The target is a transcriptional regulator, or possibly one domain of it.

Target sequence: MSNAAQNPLRLHPAPESATVELLYRIFGDVLIPLEKVREQYFRNLNEQSFVTEINSGRIQLPITTLDTSRKALKYAHIRHVASLIDIRAYKADEDMQRQQDGQRQTAPTPLTTVTTNQRQP

Starting minibinder sequence: DEEEEEARREILRELLEQLAFAKEMIEYLEEELEEIPSEEERIEYLYELEFYRLKAEAARWIIEELRNN

Modelled complex:
């Protein structure tokens, strides 16, 4: 069976609502300028490298390009940024499970777990 | 708990305001396009119309997600 035909979605099917809430608090918008996503979560990459990683598929972030009379503007839908964060949290969970072959560990939480729930002072 | 519920209500209120604003912009841009603007103005209005339609769609989606979860 070809892994290309059976690959899971590049994005989590639906992001956690807690992740969406956190992102809205951070960005204040539902369409997020791509550079703001880079500044918040990918500061180790410059603008060119960030776009290259997205285009290669190593960063699974769909982008929306809206053309103007002057230049193409790039945005990420908040649902896609939230899914990217959840996918990375899911991958971290998988990596932790491998490390847990001989060890108990608490399950990793999504990247943006709402730690402000009643479980925090 | 109450802090979590209050925070969610605040986000929902802001999203509803963003949705309302996007709907107002869509209506405005549709009216401007009916007045047969210049070619350059038309291109810019169509871009803004697509932008606010996407914002409205995104806001509706998030509102539904937060209300259902």
């Amino acid at each position: 069976m070809s892994n290309a035909a059976q690959n899971p979605l590049r994005l989590h099917p639906a992001p956690e609502s807690a992740t969406v809430e956190l992102l809205y608090r951070i960005f204040g918008d539902v369409l997020i300028p791509l550079e703001k996503v880079r500044e918040q979560y990918f500061r180790n990459l410059n603008e060119q490298s960030f776009v290259t990683e997205i285009n290669s598929g190593r960063i699974q972030l769909p982008i929306t390009t809206l053309d103007t009379s002057r230049k193409a503007l790039k945005y990420a839908h908040i649902r896609h940024v939230a899914s990217l964060i959840d996918i990375r949290a899911y991958k971290a969970d998988e990596d932790m499970q491998r490390q847990q072959d001989g060890q108990r560990q608490t399950a990793p939480t999504p990247l943006t777990t709402v730690t402000t729930n009643q479980r925090q002072p | 708990d109450e802090e979590e519920e209050e925070a969610r209500r605040e986000i929902l209120r802001e999203l509803l305001e963003q949705l309302a604003f996007a709907k107002e912009m869509i209506e405005y841009l549709e009216e401007e396009l009916e007045e047969i603007p210049s070619e350059e103005e038309r291109i810019e209005y169509l871009y803004e119309l697509e932008f606010y339609r996407l914002k409205a769609e995104a806001a509706r989606w998030i509102i539904e997600e937060l209300r259902n979860n």

All structures here are predictions, and every outcome is inferred from them rather than measured.

The first variant combines E50R and A58L on the binder's second helix, where E50 rests against target L66, and A58 against target V30 and H77. The pair seems unfavorable to binding in the prediction. No reliable placement on the target emerges. Leucine may crowd a space suited to alanine, but the charge reversal could also be responsible.

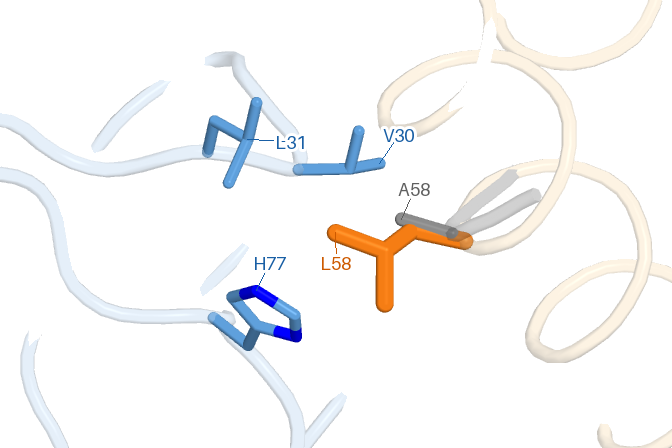
A58L beside target V30, L31 and H77, with the old side chain gray, the new one orange and target residues blue. Throughout, dashed lines are the polar contacts of just the one model drawn; only those that persist from model to model count as bonds in the text.

K55R alters a second-helix lysine that forms a salt bridge with target D29 and lies against V30 and L31. Predicted engagement with the target fades. The complex can no longer be modelled with confidence. Since the charge is conserved, the site probably cares about shape too, and arginine's broad guanidinium may fit less well than a slim lysine.

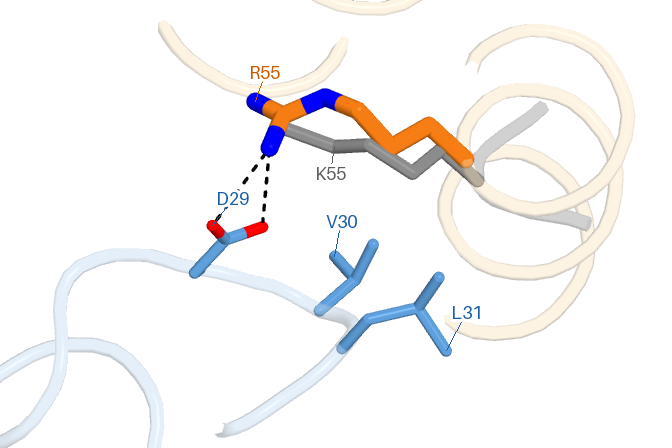
K55R near target D29, V30 and L31.

Next come R8I and E40K. Binder R8, on the first helix, pairs with target E21, while E40, on the second, has no lasting contact. Together they are predicted to destabilize the complex. The binder's position becomes uncertain. Isoleucine cannot make the salt bridge, though the charge reversal at 40 could matter as well.

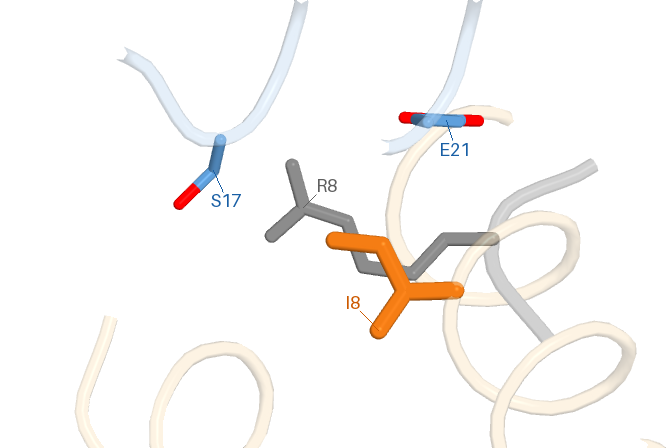
R8I near target S17 and E21.

E14Q and E65I replace a first-helix glutamate lying against target Y24 and a second-helix glutamate that only grazes target S17. This variant is likely on par with the current lead, which remains the starting design. Q14 adds a hydrogen bond to Y24 and I65 settles against S17, but the salt bridge from binder E44 to target R70 disappears, so gains and losses may cancel.

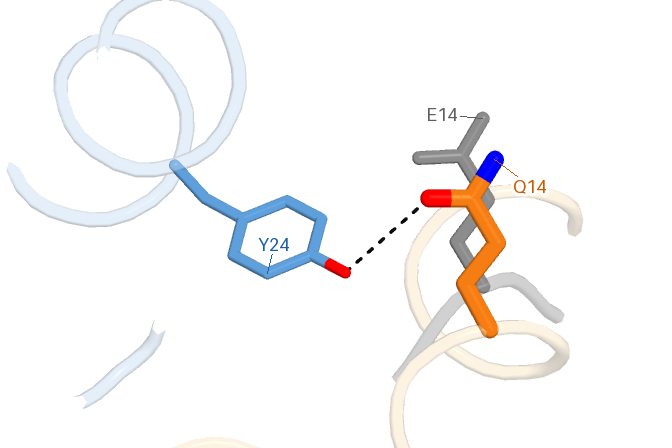
E14Q beside target Y24.

Y47M, E50N and L66A arrive together. Binder Y47 covers target L66, T68 and L73 and hydrogen-bonds to Y75; binder E50 also touches target L66; and the binder's own L66 meets target S17 and E21. The variant is predicted to bind less strongly than the current lead. It finds no dependable docking arrangement. Trimming side chains at both ends of the helix may remove too much contact at once.

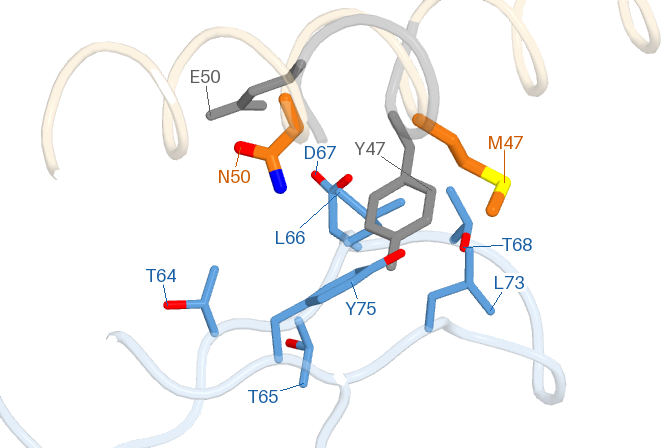
Y47M and E50N near target residues T64 to T68, L73 and Y75.

I11R and L66K put positive charges where binder I11 touches target E21 and Y24, and binder L66 touches S17 and E21. The modelled interface is worse. Its geometry is too uncertain to read. Although the nearby target glutamate might seem to invite a cation, these positions may be more useful as nonpolar surfaces.

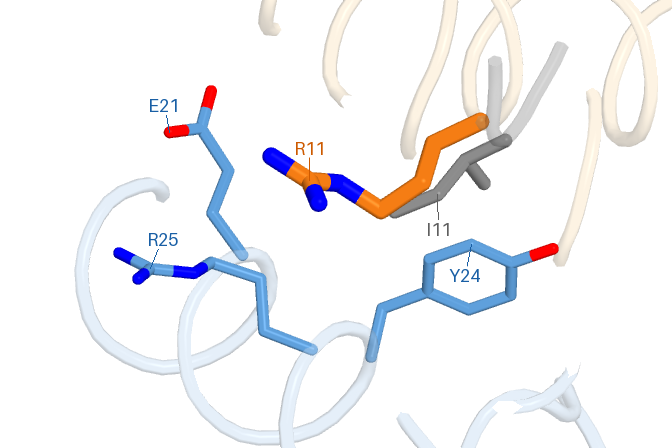
I11R near target E21, Y24 and R25.

Y47I removes the binder tyrosine that spans target L66, T68, L73 and Y75, and E65D shortens the glutamate near target S17. The combination seems inconsequential for predicted binding. I47 touches only T68, D65 hydrogen-bonds to S17, and binder E44 loses its bridge to target R70. The tyrosine appears dispensable, at least alongside this new hydrogen bond.

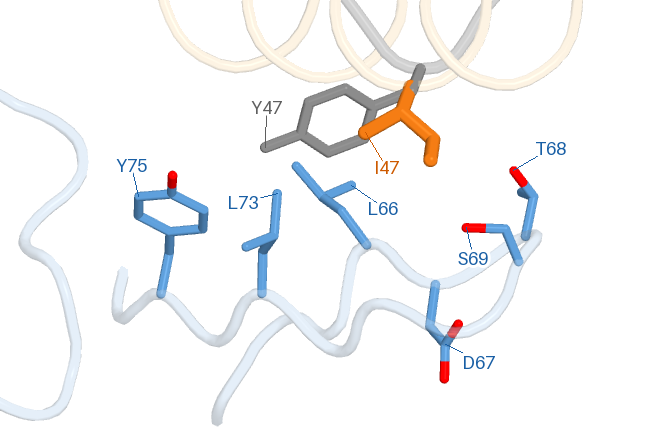
Y47I near target L66 to S69, L73 and Y75.

I11H and Y47V change the binder isoleucine against target E21 and Y24, and that same tyrosine. Engagement likely fades. No convincing complex is obtained. Since isoleucine is tolerated at 47, suspicion leans toward the polar histidine ring at 11, although neither replacement is tested alone.

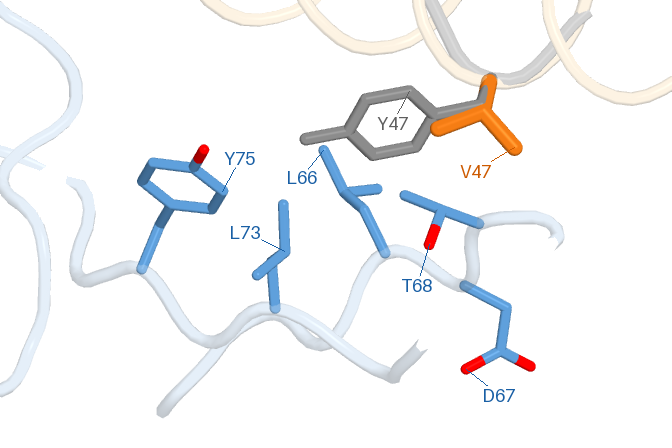
Y47V, overlaid on the earlier design's pose, near target L66 to T68, L73 and Y75.

E40Y, F51L and A59G all fall on the second helix. Binder E40 has no regular partner, F51 sits against target L31, L66 and Y75, and A59 just brushes V30. The set is expected to destabilize the complex. The binding mode is left unresolved. Leucine may cover the hydrophobic patch less well than a ring, and glycine tends to loosen helices, but the effects cannot be separated.

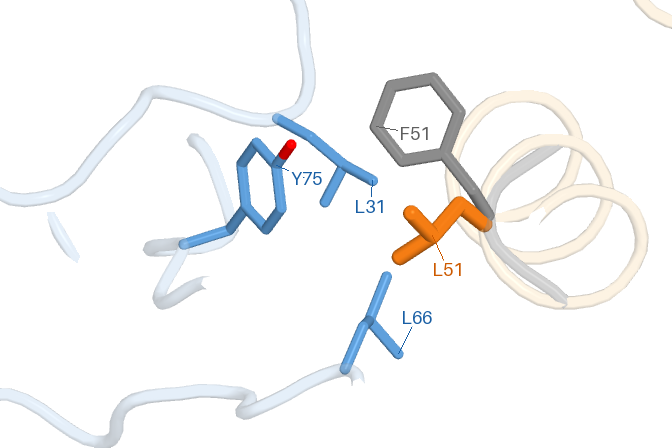
F51L, overlaid on the earlier design's pose, near target L31, L66 and Y75.

E65L acts alone on the binder glutamate at the edge of target S17. The result is predicted to be a far better binder, and it becomes the current lead. L65 reaches both S17 and V20, and binder N69 now meets S17. Leucine plausibly extends the nonpolar contact along this target helix; the earlier isoleucine and aspartate do not reach V20.

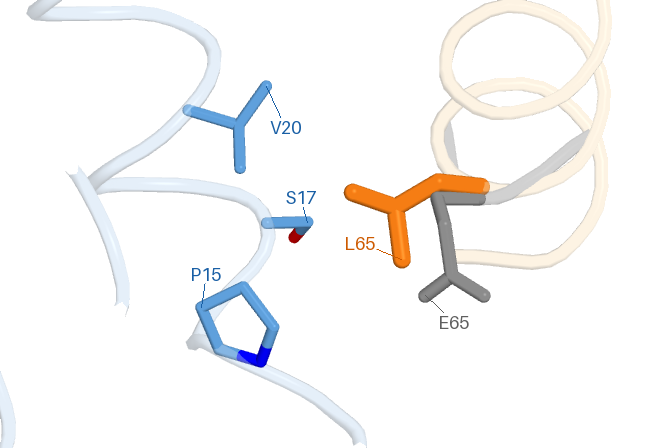
E65L near target P15, S17 and V20.

On this background come R8K, Y47T and F51Y. Binder R8 bridges to target E21, Y47 lies along target L66 to T68 and L73 while bonding to Y75, and F51 contacts L31, L66 and Y75. The variant is predicted to bind more strongly, and all three replacements are carried forward. T47 hydrogen-bonds to target T68 and the backbone of T68 and S69, binder E50 gains a bond to the D67 backbone, and binder I43 and L46 meet target R70 and T68. Y51 keeps L31 and Y75, while K8 only skims E21 and R25. A small polar residue at 47 may let the target loop draw close, though credit belongs to the set.

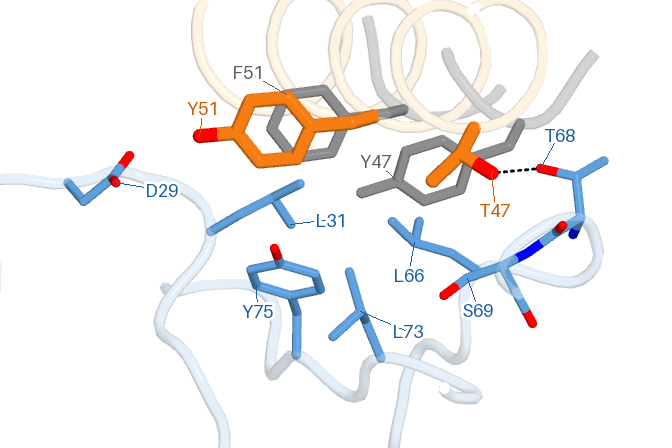
Y47T and F51Y near target D29, L31, L66, T68, S69, L73 and Y75.

E50M replaces a binder glutamate that now touches target L66 and hydrogen-bonds to T68 and the backbone of D67 and T68, despite lying near D67's negative charge. The interface is likely worse than the current lead's. M50 retains only L66, and binder I43 and L46 lose their target contacts. Methionine relieves the repulsion but cannot replace the hydrogen bonds, which may contribute to the loss.

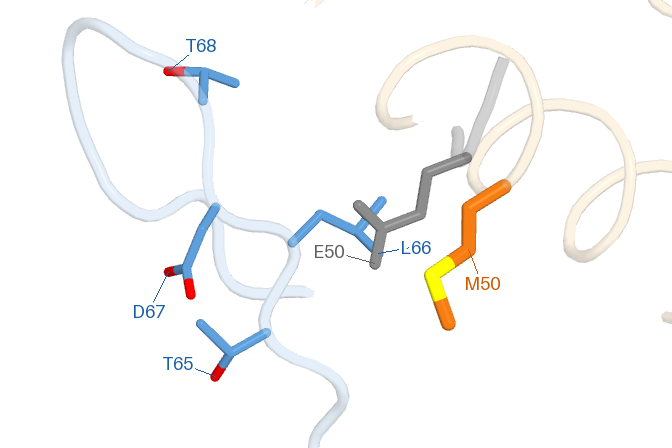
E50M beside target T65 to T68.

I62V trims a second-helix residue touching target V20, V30 and I78, while N69S changes the binder's last residue, beside target S17. The pair seems favorable to predicted binding and joins the current lead. V62 keeps V20 and V30 but loses I78, and binder S69 hardly reaches S17. These reduced contacts do not explain the gain.

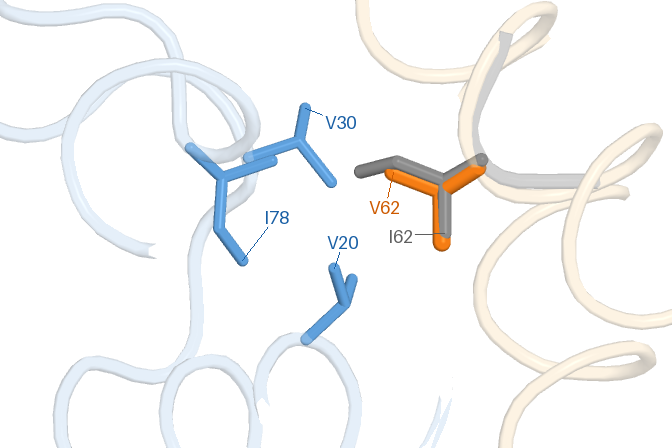
I62V near target V20, V30 and I78.

I43L and E50K change the binder isoleucine against target R70 and the glutamate bonded to the D67–T68 loop segment. Engagement likely remains steady, and the current lead stays. L43 has no persistent contact, K50 touches only target L66, and binder T47 loses bonds to T68. The glutamate's network is therefore not indispensable; lysine, unlike methionine, might compensate through general attraction to D67.

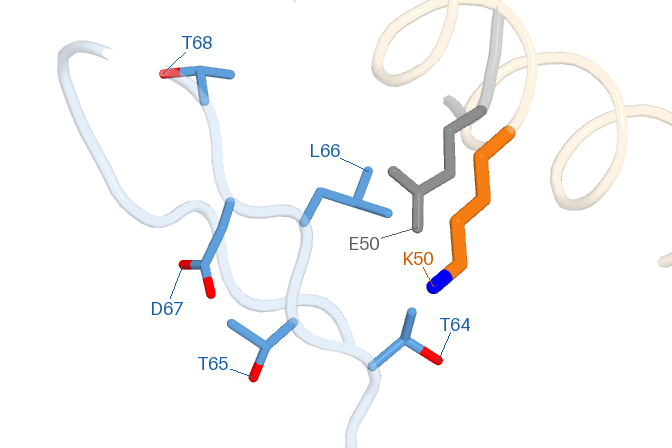
E50K beside target T64 to T68.

P37S replaces a proline in the binder's connecting loop, with no sustained target contact. It leaves the modelled complex about as stable as before and is not kept. Serine likewise stays clear of the target, which probably explains the indifference.

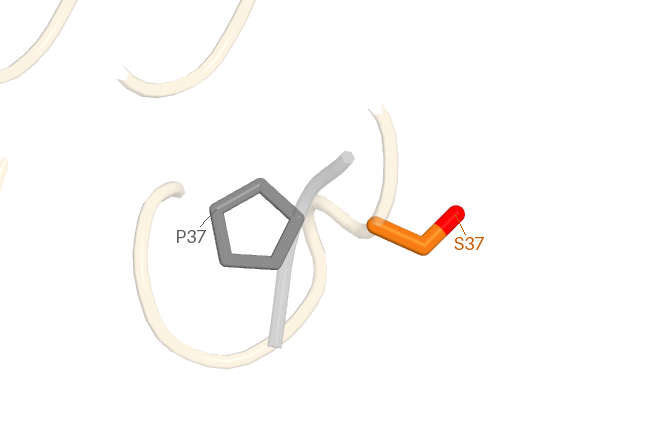
P37S, with no target residue close enough to be drawn.

I11M, E57D and L65T follow. Binder I11 touches target E21 and Y24, E57 has no consistent partner, and L65 meets S17 and V20. The variant is likely on par with the current lead and is not adopted. M11 remains nonpolar and adds R25, D57 stays uninvolved, and T65 keeps only S17. Either methionine offsets the lost V20 contact, or this lead depends less on it.

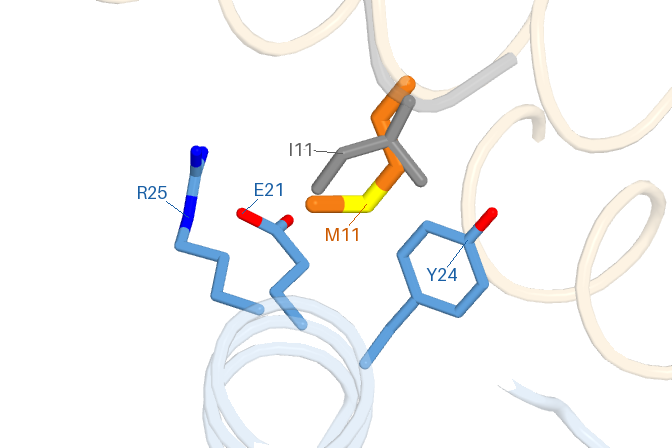
I11M near target E21, Y24 and R25.

L54I and A58Q alter neighboring turns of the second helix, where binder L54 touches target T64, and A58 faces V30 and H77. The variant is predicted to bind far less strongly. Q58 gains a hydrogen bond to H77 and I54 contacts L31 instead, but binder L46 and T47 lose contacts with target T68. Extra bulk at 58 or branching at 54 may shift the helix away from that loop.

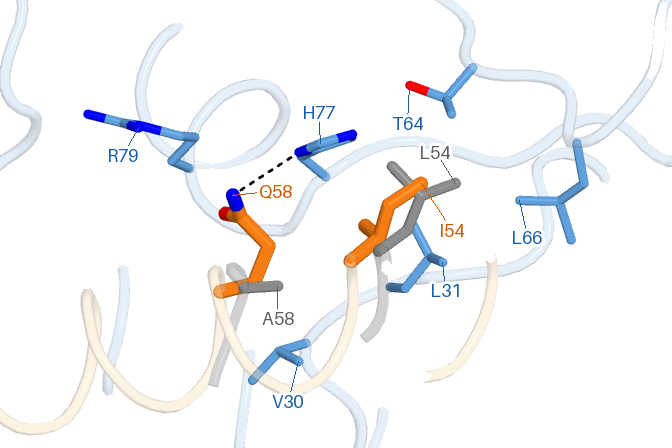
A58Q and L54I near target V30, L31, T64, L66, H77 and R79.

The best design overall carries R8K, Y47T, F51Y, I62V, E65L and N69S. It has a confidently modelled interface and is predicted to bind far better than the start.

Final sequence: DEEEEEAKREILRELLEQLAFAKEMIEYLEEELEEIPSEEERIEYLTELEYYRLKAEAARWVIELLRNS

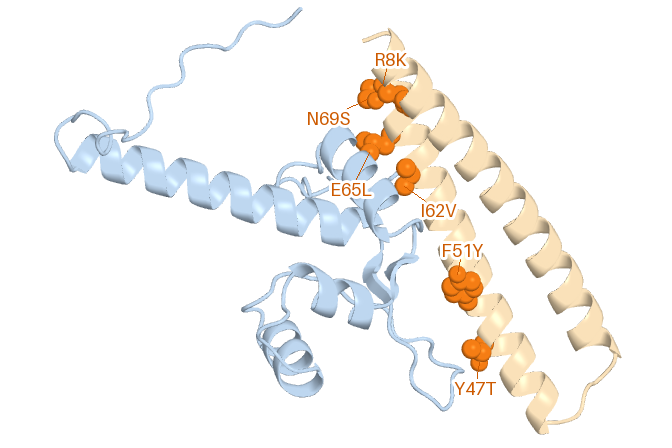
The final complex, with the target pale blue, the binder pale orange and side chains that differ from the start as orange spheres.

The predictions favor a binder whose second helix runs from the target's L66–R70 loop to its helix bearing S17 and V20. At the loop, they favor a small hydrogen-bonding residue, binder T47, supported by E50, although lysine at 50 is tolerated alongside I43L. In the middle, they favor an aromatic ring at 51 against target L31 and Y75, lysine at 55 for D29, and a small alanine at 58 against V30 and H77. At the far end, nonpolar binder W61, V62 and L65 gather around target V20, with leucine at 65 giving the clearest single gain. On the first helix, nonpolar I11 and L15 lie against target Y24, while E14 and Q18 hydrogen-bond to it.

The predictions argue most directly against arginine at binder position 55 and methionine at 50. Larger residues at 58, arginine or histidine at 11, leucine at 51, and alanine or lysine at 66 also look best avoided, though each appears only alongside other replacements.